The only tryptophan in the target sits on a helix among leucines, an alanine and a phenylalanine, forming a greasy stretch of the binding site. The target is a MarR family winged helix-turn-helix transcriptional regulator from Desulfovibrionaceae, and the binder is a helical miniprotein of 70 residues. All structures and all effects on binding described here come from computation, not measurement.

Target sequence: MLVCSKEESGVSYQLLRVAWLLFDYDKKTHFYGTDKRLFEAEIHLIVAIKENPGFHVAALAQKFGVTKGAVSQLVQKLQKKGMVTKQSDPDNQSKVLLRLTTKGQTAYSTHASFHREFDEKVNKLLEEESEDHVLFLKRFLSTMAQDIESREE

Starting design: VSEVDRFLARFFRMMARVIKEEVGGDPELREEYRRLVERAASAPPSEYAPLLRELLRLDRKASWARAARN

Predicted complex (target, then binder):
Amino acid sequence: MLVCSKEESGVSYQLLRVAWLLFDYDKKTHFYGTDKRLFEAEIHLIVAIKENPGFHVAALAQKFGVTKGAVSQLVQKLQKKGMVTKQSDPDNQSKVLLRLTTKGQTAYSTHASFHREFDEKVNKLLEEESEDHVLFLKRFLSTMAQDIESREE
Amino acid sequence: VSEVDRFLARFFRMMARVIKEEVGGDPELREEYRRLVERAASAPPSEYAPLLRELLRLDRKASWARAARN
């Protein structure tokens, strides 16, 4: 008989399972409320364009740790999918500004709604818990994150 | 070996499985993946978090390459 091991039923295993499910979800292509499938990199670029108005290709490349050529290629694919447009920078015509189209805005908003839905589910799971229990949970997660971040290289 | 160390090691292995498929079409990324996995095989627990950060960086490169190809 498979006994659910302490590792599989423990808190650390449950954290691992949640992290894996979120990571795996991001790896799949999704429509994000549009007529085109978007890869993980594409939706992340759409988000970055929306959240960083005025960023040029070079700034986006630095943000993602990829080449300017890689950003330019993905911007072209997003243009082909109807998600972004290019505009001349009125202060520097050698630079190109990026804007979301209506469809690109739909993708952004749909992606953001997934995060809100996740937040709502978490809040519902915790609605019967005392403030002290919720505070303990927050402290536990923060302590674990700090421990991971503080590890030597 | 702490529970955090075990968590990081398991998470690295699970993520590496997915990233292996993403790097398969790019020779440079395949070599980065191979070197990273080789380092991880004998790494002490103090290196687990840095190795995971490197894997996530590789994942981002692979995700961009995959999107560019398709």

At the start, the binder's first helix lays Phe7, Phe11, Met14, Met15 and Val18 along the target stretch from Leu15 to Phe23, which includes that tryptophan, Trp20. The binder's third helix passes the target's Lys27, Phe39 and Glu40 and sets Trp64 in a hydrophobic pocket. The target has a Phe64 of its own, which lines this pocket. Each design is compared with the template, meaning the best design so far.

## Design 1: Arg10Tyr/Arg60Phe

Arg10Tyr/Arg60Phe is predicted to be damaging. In the template, binder Arg10 on the first helix forms a salt bridge with target Glu7 and rests against Leu16. Binder Arg60 on the third helix lies against target Phe64 and hydrogen-bonds to its backbone. The aromatic replacements remove both positive charges, but the variant has no reliable pose, and the two effects cannot be separated.

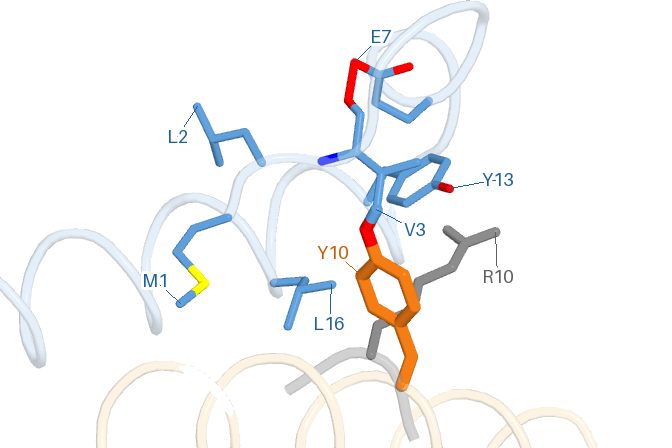
Arg10Tyr near target Glu7, Tyr13 and Leu16, with the old side chain in gray, the new one in orange and target residues in blue. In every panel, a dashed line is a polar contact in that particular model; the text goes by what most predictions agree on, which may be fewer bonds.

## Design 2: Asp59His

Asp59His scores level with the template and is not kept. Binder Asp59 touches target Phe23 and pairs with Lys27, but sits close to the like charge of Glu40. Histidine gives up the salt bridge and hydrogen-bonds to Glu40 instead, while binder Glu22 and Ser63 also lose their bonds to Lys27. The gains and losses appear to cancel.

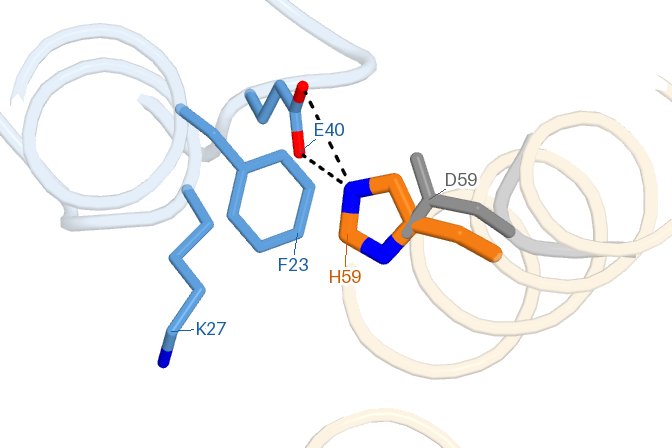
Asp59His with target Phe23, Lys27 and Glu40.

## Design 3: Asp59Ile

With Asp59Ile, the design scores below the template. No dependable pose emerges, so the explanation rests on chemistry. Isoleucine can bond with neither target Lys27 nor Glu40, whereas aspartate and histidine each engage one of them. This spot between two charges probably needs a polar side chain.

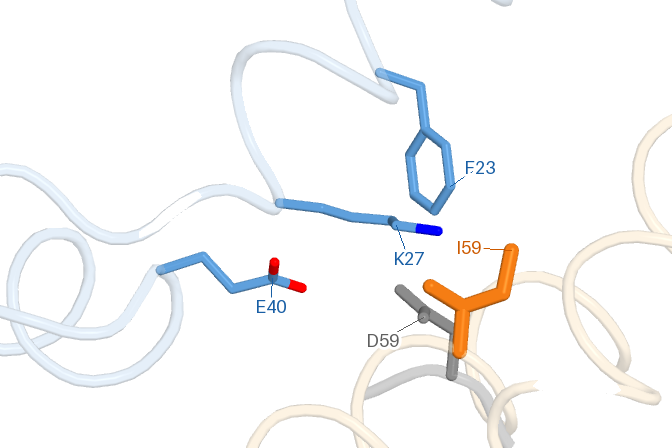
Asp59Ile beside target Phe23, Lys27 and Glu40.

## Design 4: Pro50Lys/Trp64Leu

Pro50Lys/Trp64Leu is predicted to be severely damaging. Binder Pro50, early in the third helix, has no stable contact in the template. Binder Trp64, by contrast, fills the pocket formed by target Ala41, Leu45, Phe64, Val66, Ala70, Val71 and Leu74. A leucine too small for that space is the likelier cause, although the variant cannot be placed with confidence and the lysine may contribute.

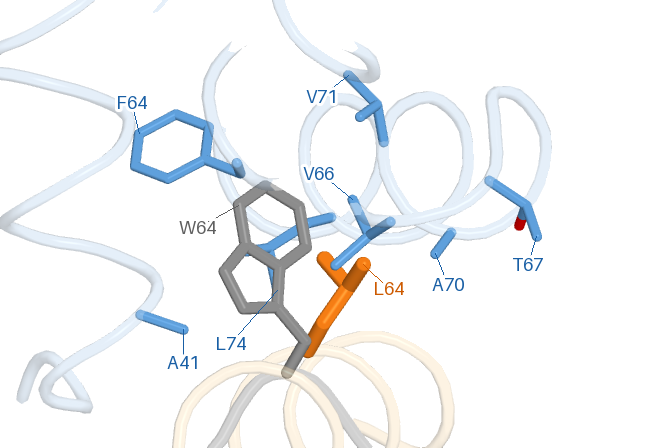
Trp64Leu, laid onto the earlier design's pose, among target Ala41, Phe64, Val66, Val71 and Leu74.

## Design 5: Val18Ile/Pro45Ile

Val18Ile/Pro45Ile is predicted to be tolerated, with no gain. The longer side chain at binder position 18 keeps target Trp20 and Phe23 and extends to Asp24 and Lys27, polar residues that may offer a methyl group little. Binder Pro45 only grazes target Arg151, and its replacement makes no lasting contact. The template is unchanged.

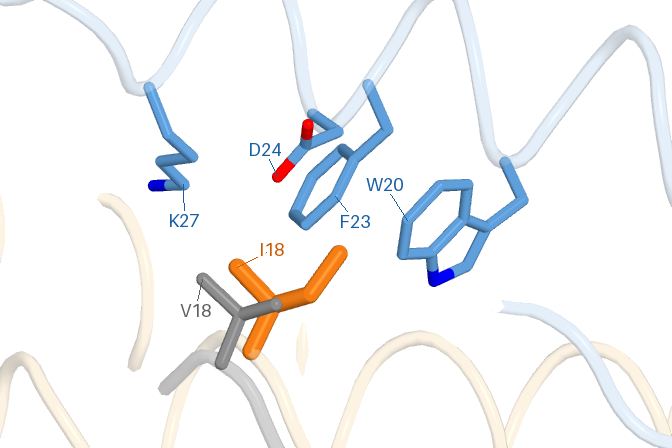
Val18Ile with target Trp20, Phe23, Asp24 and Lys27.

## Design 6: Met14Arg/Arg66Leu

Met14Arg/Arg66Leu scores above the template and replaces it. Binder Met14 touches target Leu16 and Trp20, while arginine keeps only Trp20, whose ring is a plausible partner for a long, positively charged side chain. Near the binder's C-terminus, Leu66 gives up the arginine's hydrogen bond to the backbone of target Lys27 but stays against Phe39, a natural match for leucine. The contacts mostly show losses, so they do not explain the gain, and neither mutation can be credited alone.

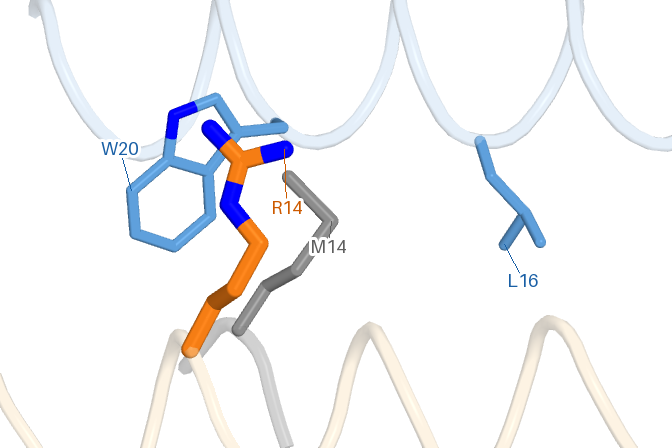
Met14Arg with target Leu16 and Trp20.

## Design 7: Asp5Phe/Leu66Asp

Asp5Phe/Leu66Asp scores far below the new template. The first mutation removes the binder's salt bridge to target Arg151. The second puts a short, charged side chain where leucine covers target Phe39. Either mismatch could be costly, and with no trustworthy pose the loss cannot be apportioned.

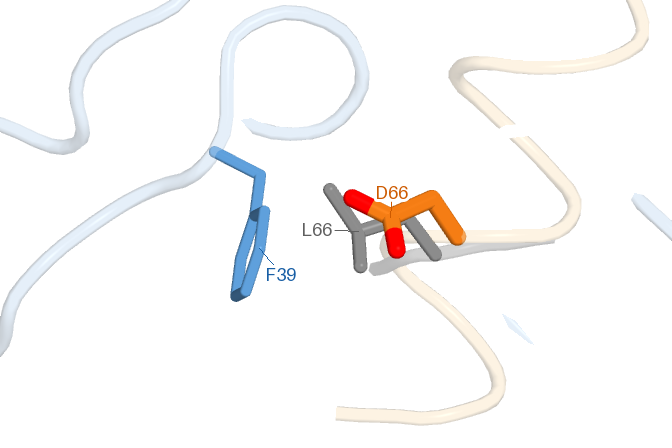
Leu66Asp next to target Phe39.

## Design 8: Arg60Val

Arg60Val is predicted to be advantageous and is carried forward. Valine keeps the contact with target Phe64 and loses the hydrogen bond to its backbone, which shows that bond to be dispensable in the model. A compact hydrophobic group may suit the edge of the pocket better than a long, flexible, charged one. The bulkier phenylalanine at this position scored poorly in design 1, though only in company with another mutation.

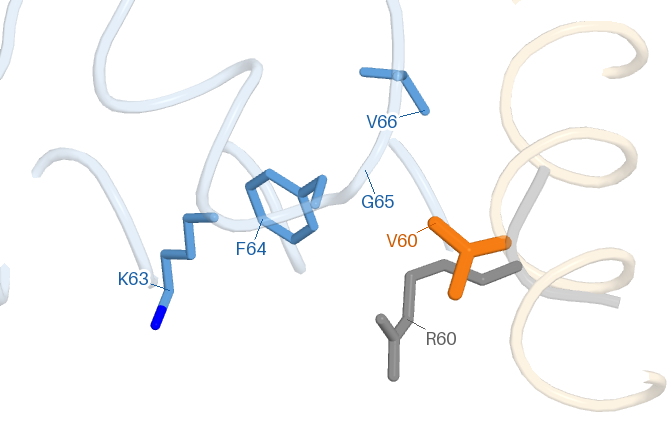
Arg60Val beside target Lys63, Phe64, Gly65 and Val66.

## Design 9: Ala68Tyr

The prediction for Ala68Tyr is a damaging one. Binder Ala68, late in the third helix, only brushes target Gln73, Leu74 and Lys77. Tyrosine reaches Ala70 and Gln73 but does not settle against Leu74. Distant contacts also disappear, including binder Phe11 with target Trp20 and binder Arg53 with target Glu152. The large ring may be nudging the whole binder out of position.

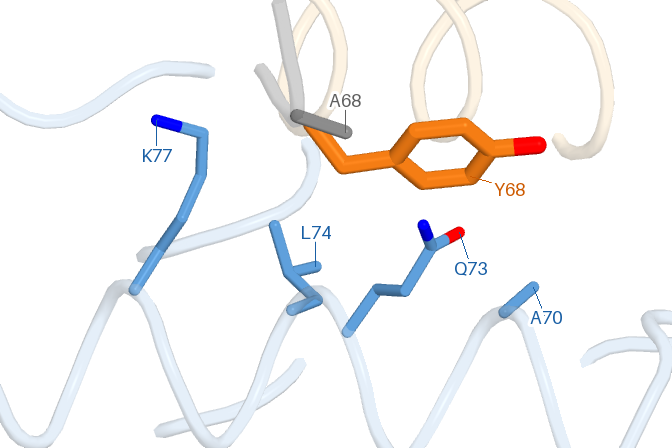
Ala68Tyr with target Ala70, Gln73, Leu74 and Lys77.

## Design 10: Arg13Val/Leu66His

Arg13Val/Leu66His scores about the same as the template, which stays. Binder Arg13 has only a glancing contact with target Leu2, so valine has little to lose. His66 lies against target Phe39 as leucine does, suggesting that a ring can cover this residue about as well as an aliphatic group.

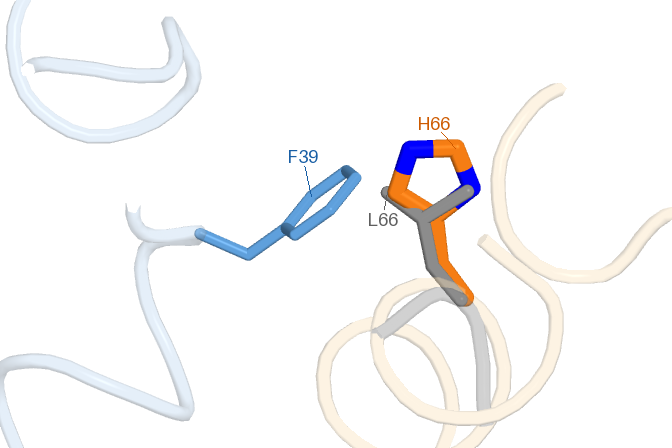
Leu66His next to target Phe39.

## Design 11: Pro50Tyr

Pro50Tyr is predicted to be tolerated and is not adopted. In the current template, binder Pro50 touches target Glu152, while tyrosine finds no consistent partner. The contact between binder Phe11 and target Trp20 also drops out. Position 50 seems peripheral, which supports suspecting the pocket mutation in design 4.

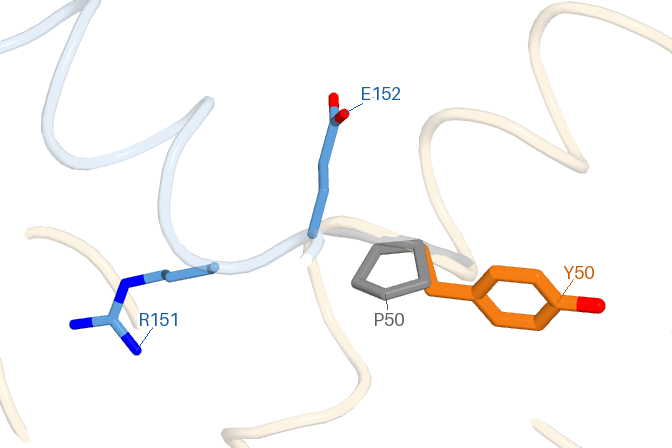
Pro50Tyr near target Arg151 and Glu152.

## Design 12: Trp64Phe

With Trp64Phe, the design scores above the template and takes its place. The binder's new Phe64 no longer reaches target Leu45 but keeps Ala41, Phe64, Val66, Ala70, Val71 and Leu74. Binder Ala67 now touches target Leu74 as well. The smaller ring may let the helix sit closer, while still supplying a broad, flat surface that leucine lacks.

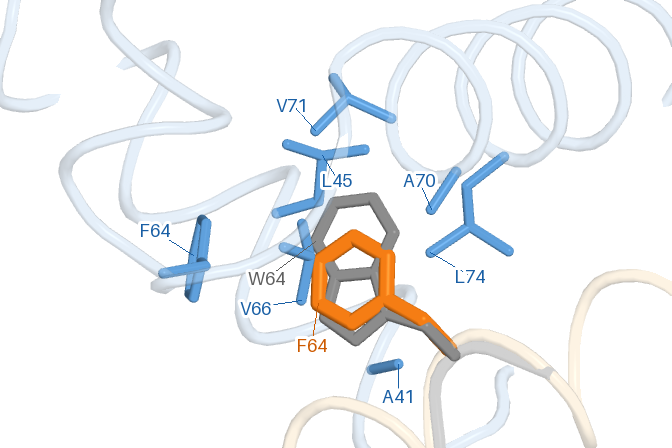
Trp64Phe among target Ala41, Leu45, Phe64, Val66, Ala70, Val71 and Leu74.

## Design 13: Ser63Thr/Ala67Ile

Ser63Thr/Ala67Ile is predicted to be highly damaging. Both positions lie close to the binder's pocket residue. Binder Ser63 skims target Lys27, Glu40 and Ala41, and binder Ala67 fits against target Phe39, Glu42 and Leu74. The variant yields no reliable pose. Branched side chains may crowd this close approach, and threonine also favors helices only weakly, but neither mutation is tested alone.

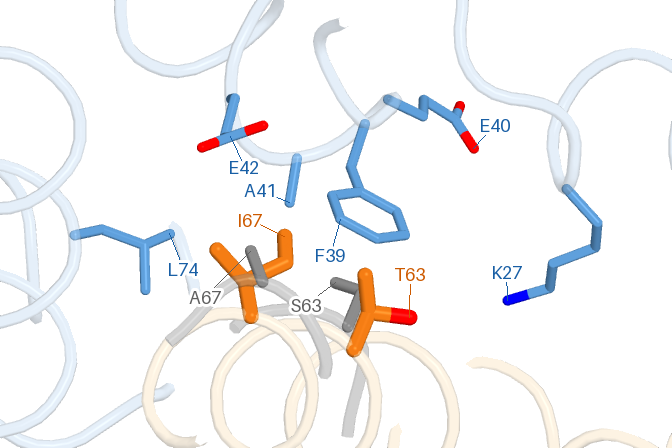
Ser63Thr and Ala67Ile with target Lys27, Phe39, Glu40, Ala41, Glu42 and Leu74.

## Design 14: Phe64Glu

Phe64Glu in the binder scores far below the template. The ring it removes is surrounded by nonpolar target side chains, including Val66, Val71 and Leu74. Glutamate would have to shed its water there without finding a positive partner. That probably explains both the loss and the absence of a convincing pose.

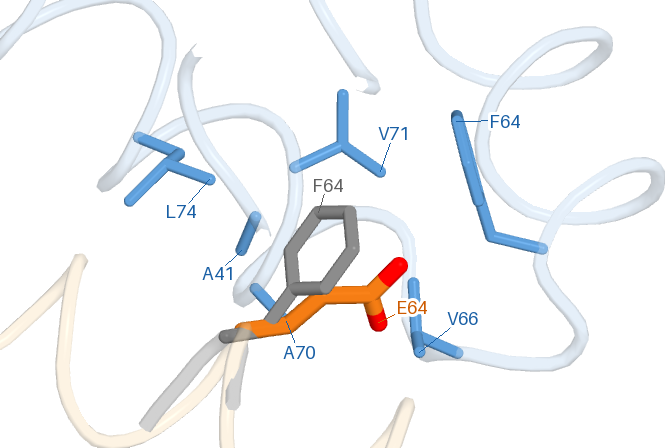
Binder Phe64Glu, laid onto the earlier design's pose, among target Ala41, Phe64, Val66, Ala70, Val71 and Leu74.

## Design 15: Glu47Asp/Ala68Ile

Glu47Asp/Ala68Ile is predicted to be advantageous and becomes the template. Binder position 47 has no persistent target contact before or after. Ile68 turns the alanine's faint contacts into packing against target Ala70, Gln73 and Leu74, while binder Ala67 lets go of Leu74. Unlike tyrosine, isoleucine engages that leucine, and it may extend the hydrophobic patch without excess bulk. It is the likelier source of the gain, though it is not tested by itself.

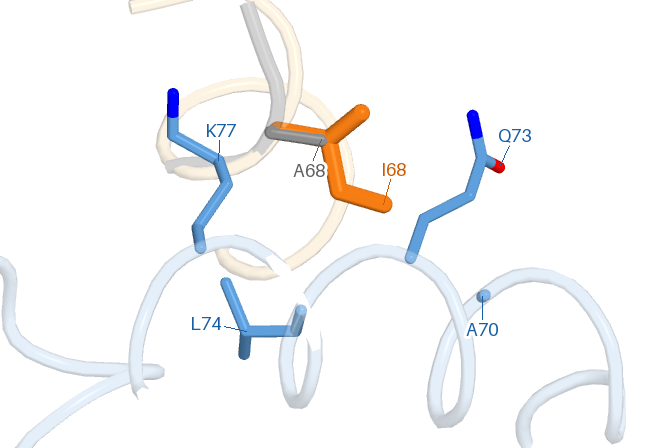
Ala68Ile with target Ala70, Gln73, Leu74 and Lys77.

## Design 16: Asn70Ser

Asn70Ser scores on a par with the template and is set aside. The binder's last residue lies just beyond the third helix and touches target Phe39 as either asparagine or serine. The amide group appears to add little.

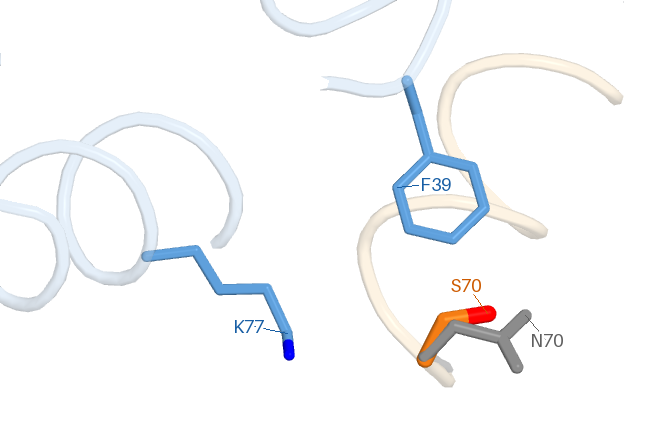
Asn70Ser near target Phe39 and Lys77.

## Design 17: Asp59Asn/Asn70Ser

Asp59Asn/Asn70Ser is predicted to be tolerated, leaving the template in place. Binder Ser70 again touches target Phe39. Binder Asn59 trades the salt bridge with target Lys27 for a hydrogen bond and removes the like charge near Glu40. Weaker attraction is plausibly offset by less repulsion. Together with the histidine and isoleucine variants, this suggests that polarity matters more than charge at position 59.

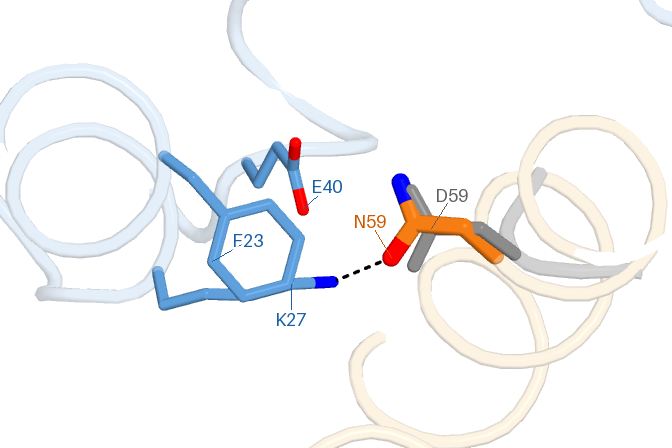
Asp59Asn with target Phe23, Lys27 and Glu40.

## Design 18: Leu66Ala

Leu66Ala scores below the template. Alanine is too short to maintain contact with target Phe39, and binder Ala67 also loses target Glu42. Binder Ser63 gains hydrogen bonds to target Lys27 and Glu40, but these apparently do not compensate. Position 66 seems to need enough side chain to cover the phenylalanine.

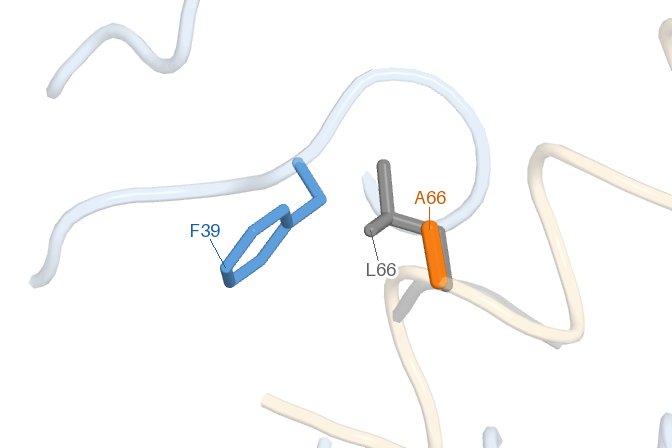
Leu66Ala next to target Phe39.

## The resulting binder

Design 15 is the best overall. It carries Met14Arg/Glu47Asp/Arg60Val/Trp64Phe/Arg66Leu/Ala68Ile, scores far above the starting design, and has a confidently predicted interface.

Final design: VSEVDRFLARFFRRMARVIKEEVGGDPELREEYRRLVERAASAPPSDYAPLLRELLRLDVKASFALAIRN

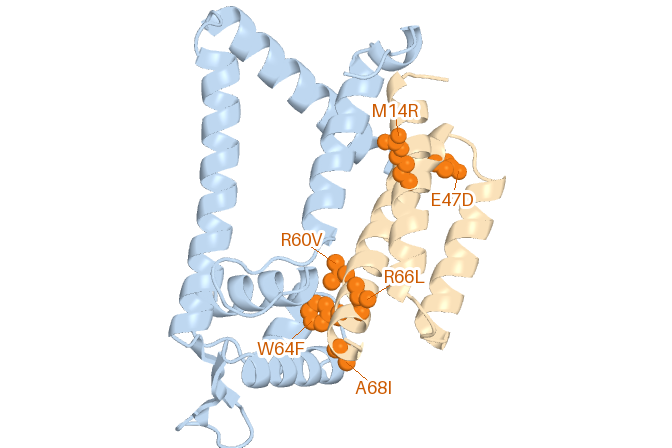
The whole final complex, with the target in pale blue, the binder in pale orange and side chains that differ from the start as orange spheres.

## What this target wants

The predictions favor an aromatic residue at binder position 64, in the pocket lined by target Ala41, Phe64, Val66, Ala70, Val71 and Leu74. Phenylalanine scores above tryptophan, while glutamate and, in a paired test, leucine score far below their templates. Around this anchor, moderate hydrophobic side chains do well: binder Val60 against target Phe64, Leu66 against target Phe39, and Ile68 against target Leu74. Histidine appears acceptable at position 66. Position 59, between target Lys27 and Glu40, is best kept polar.

The first helix supplies the other hydrophobic face. Binder Val4, Phe7 and Leu8 cover target Met144 and Ile148, and binder Phe7, Phe11, Arg14, Met15 and Val18 follow the target helix from Leu15 to Phe23. Salt bridges flank this packing, joining binder Asp5, Glu22 and Arg53 to target Arg151, Lys27 and Glu152, respectively. Most of these positions are never mutated, so their importance is inferred from the modelled structure.

The predictions argue against charge in the pocket, isoleucine at position 59, alanine at 66 and tyrosine at 68. Paired mutations also urge caution about enlarging Ser63 and Ala67, or about removing Asp5 and placing an acid against target Phe39. The substitutions tried at binder positions 13, 45, 50 and 70, apart from the unresolved Pro50Lys, make little predicted difference.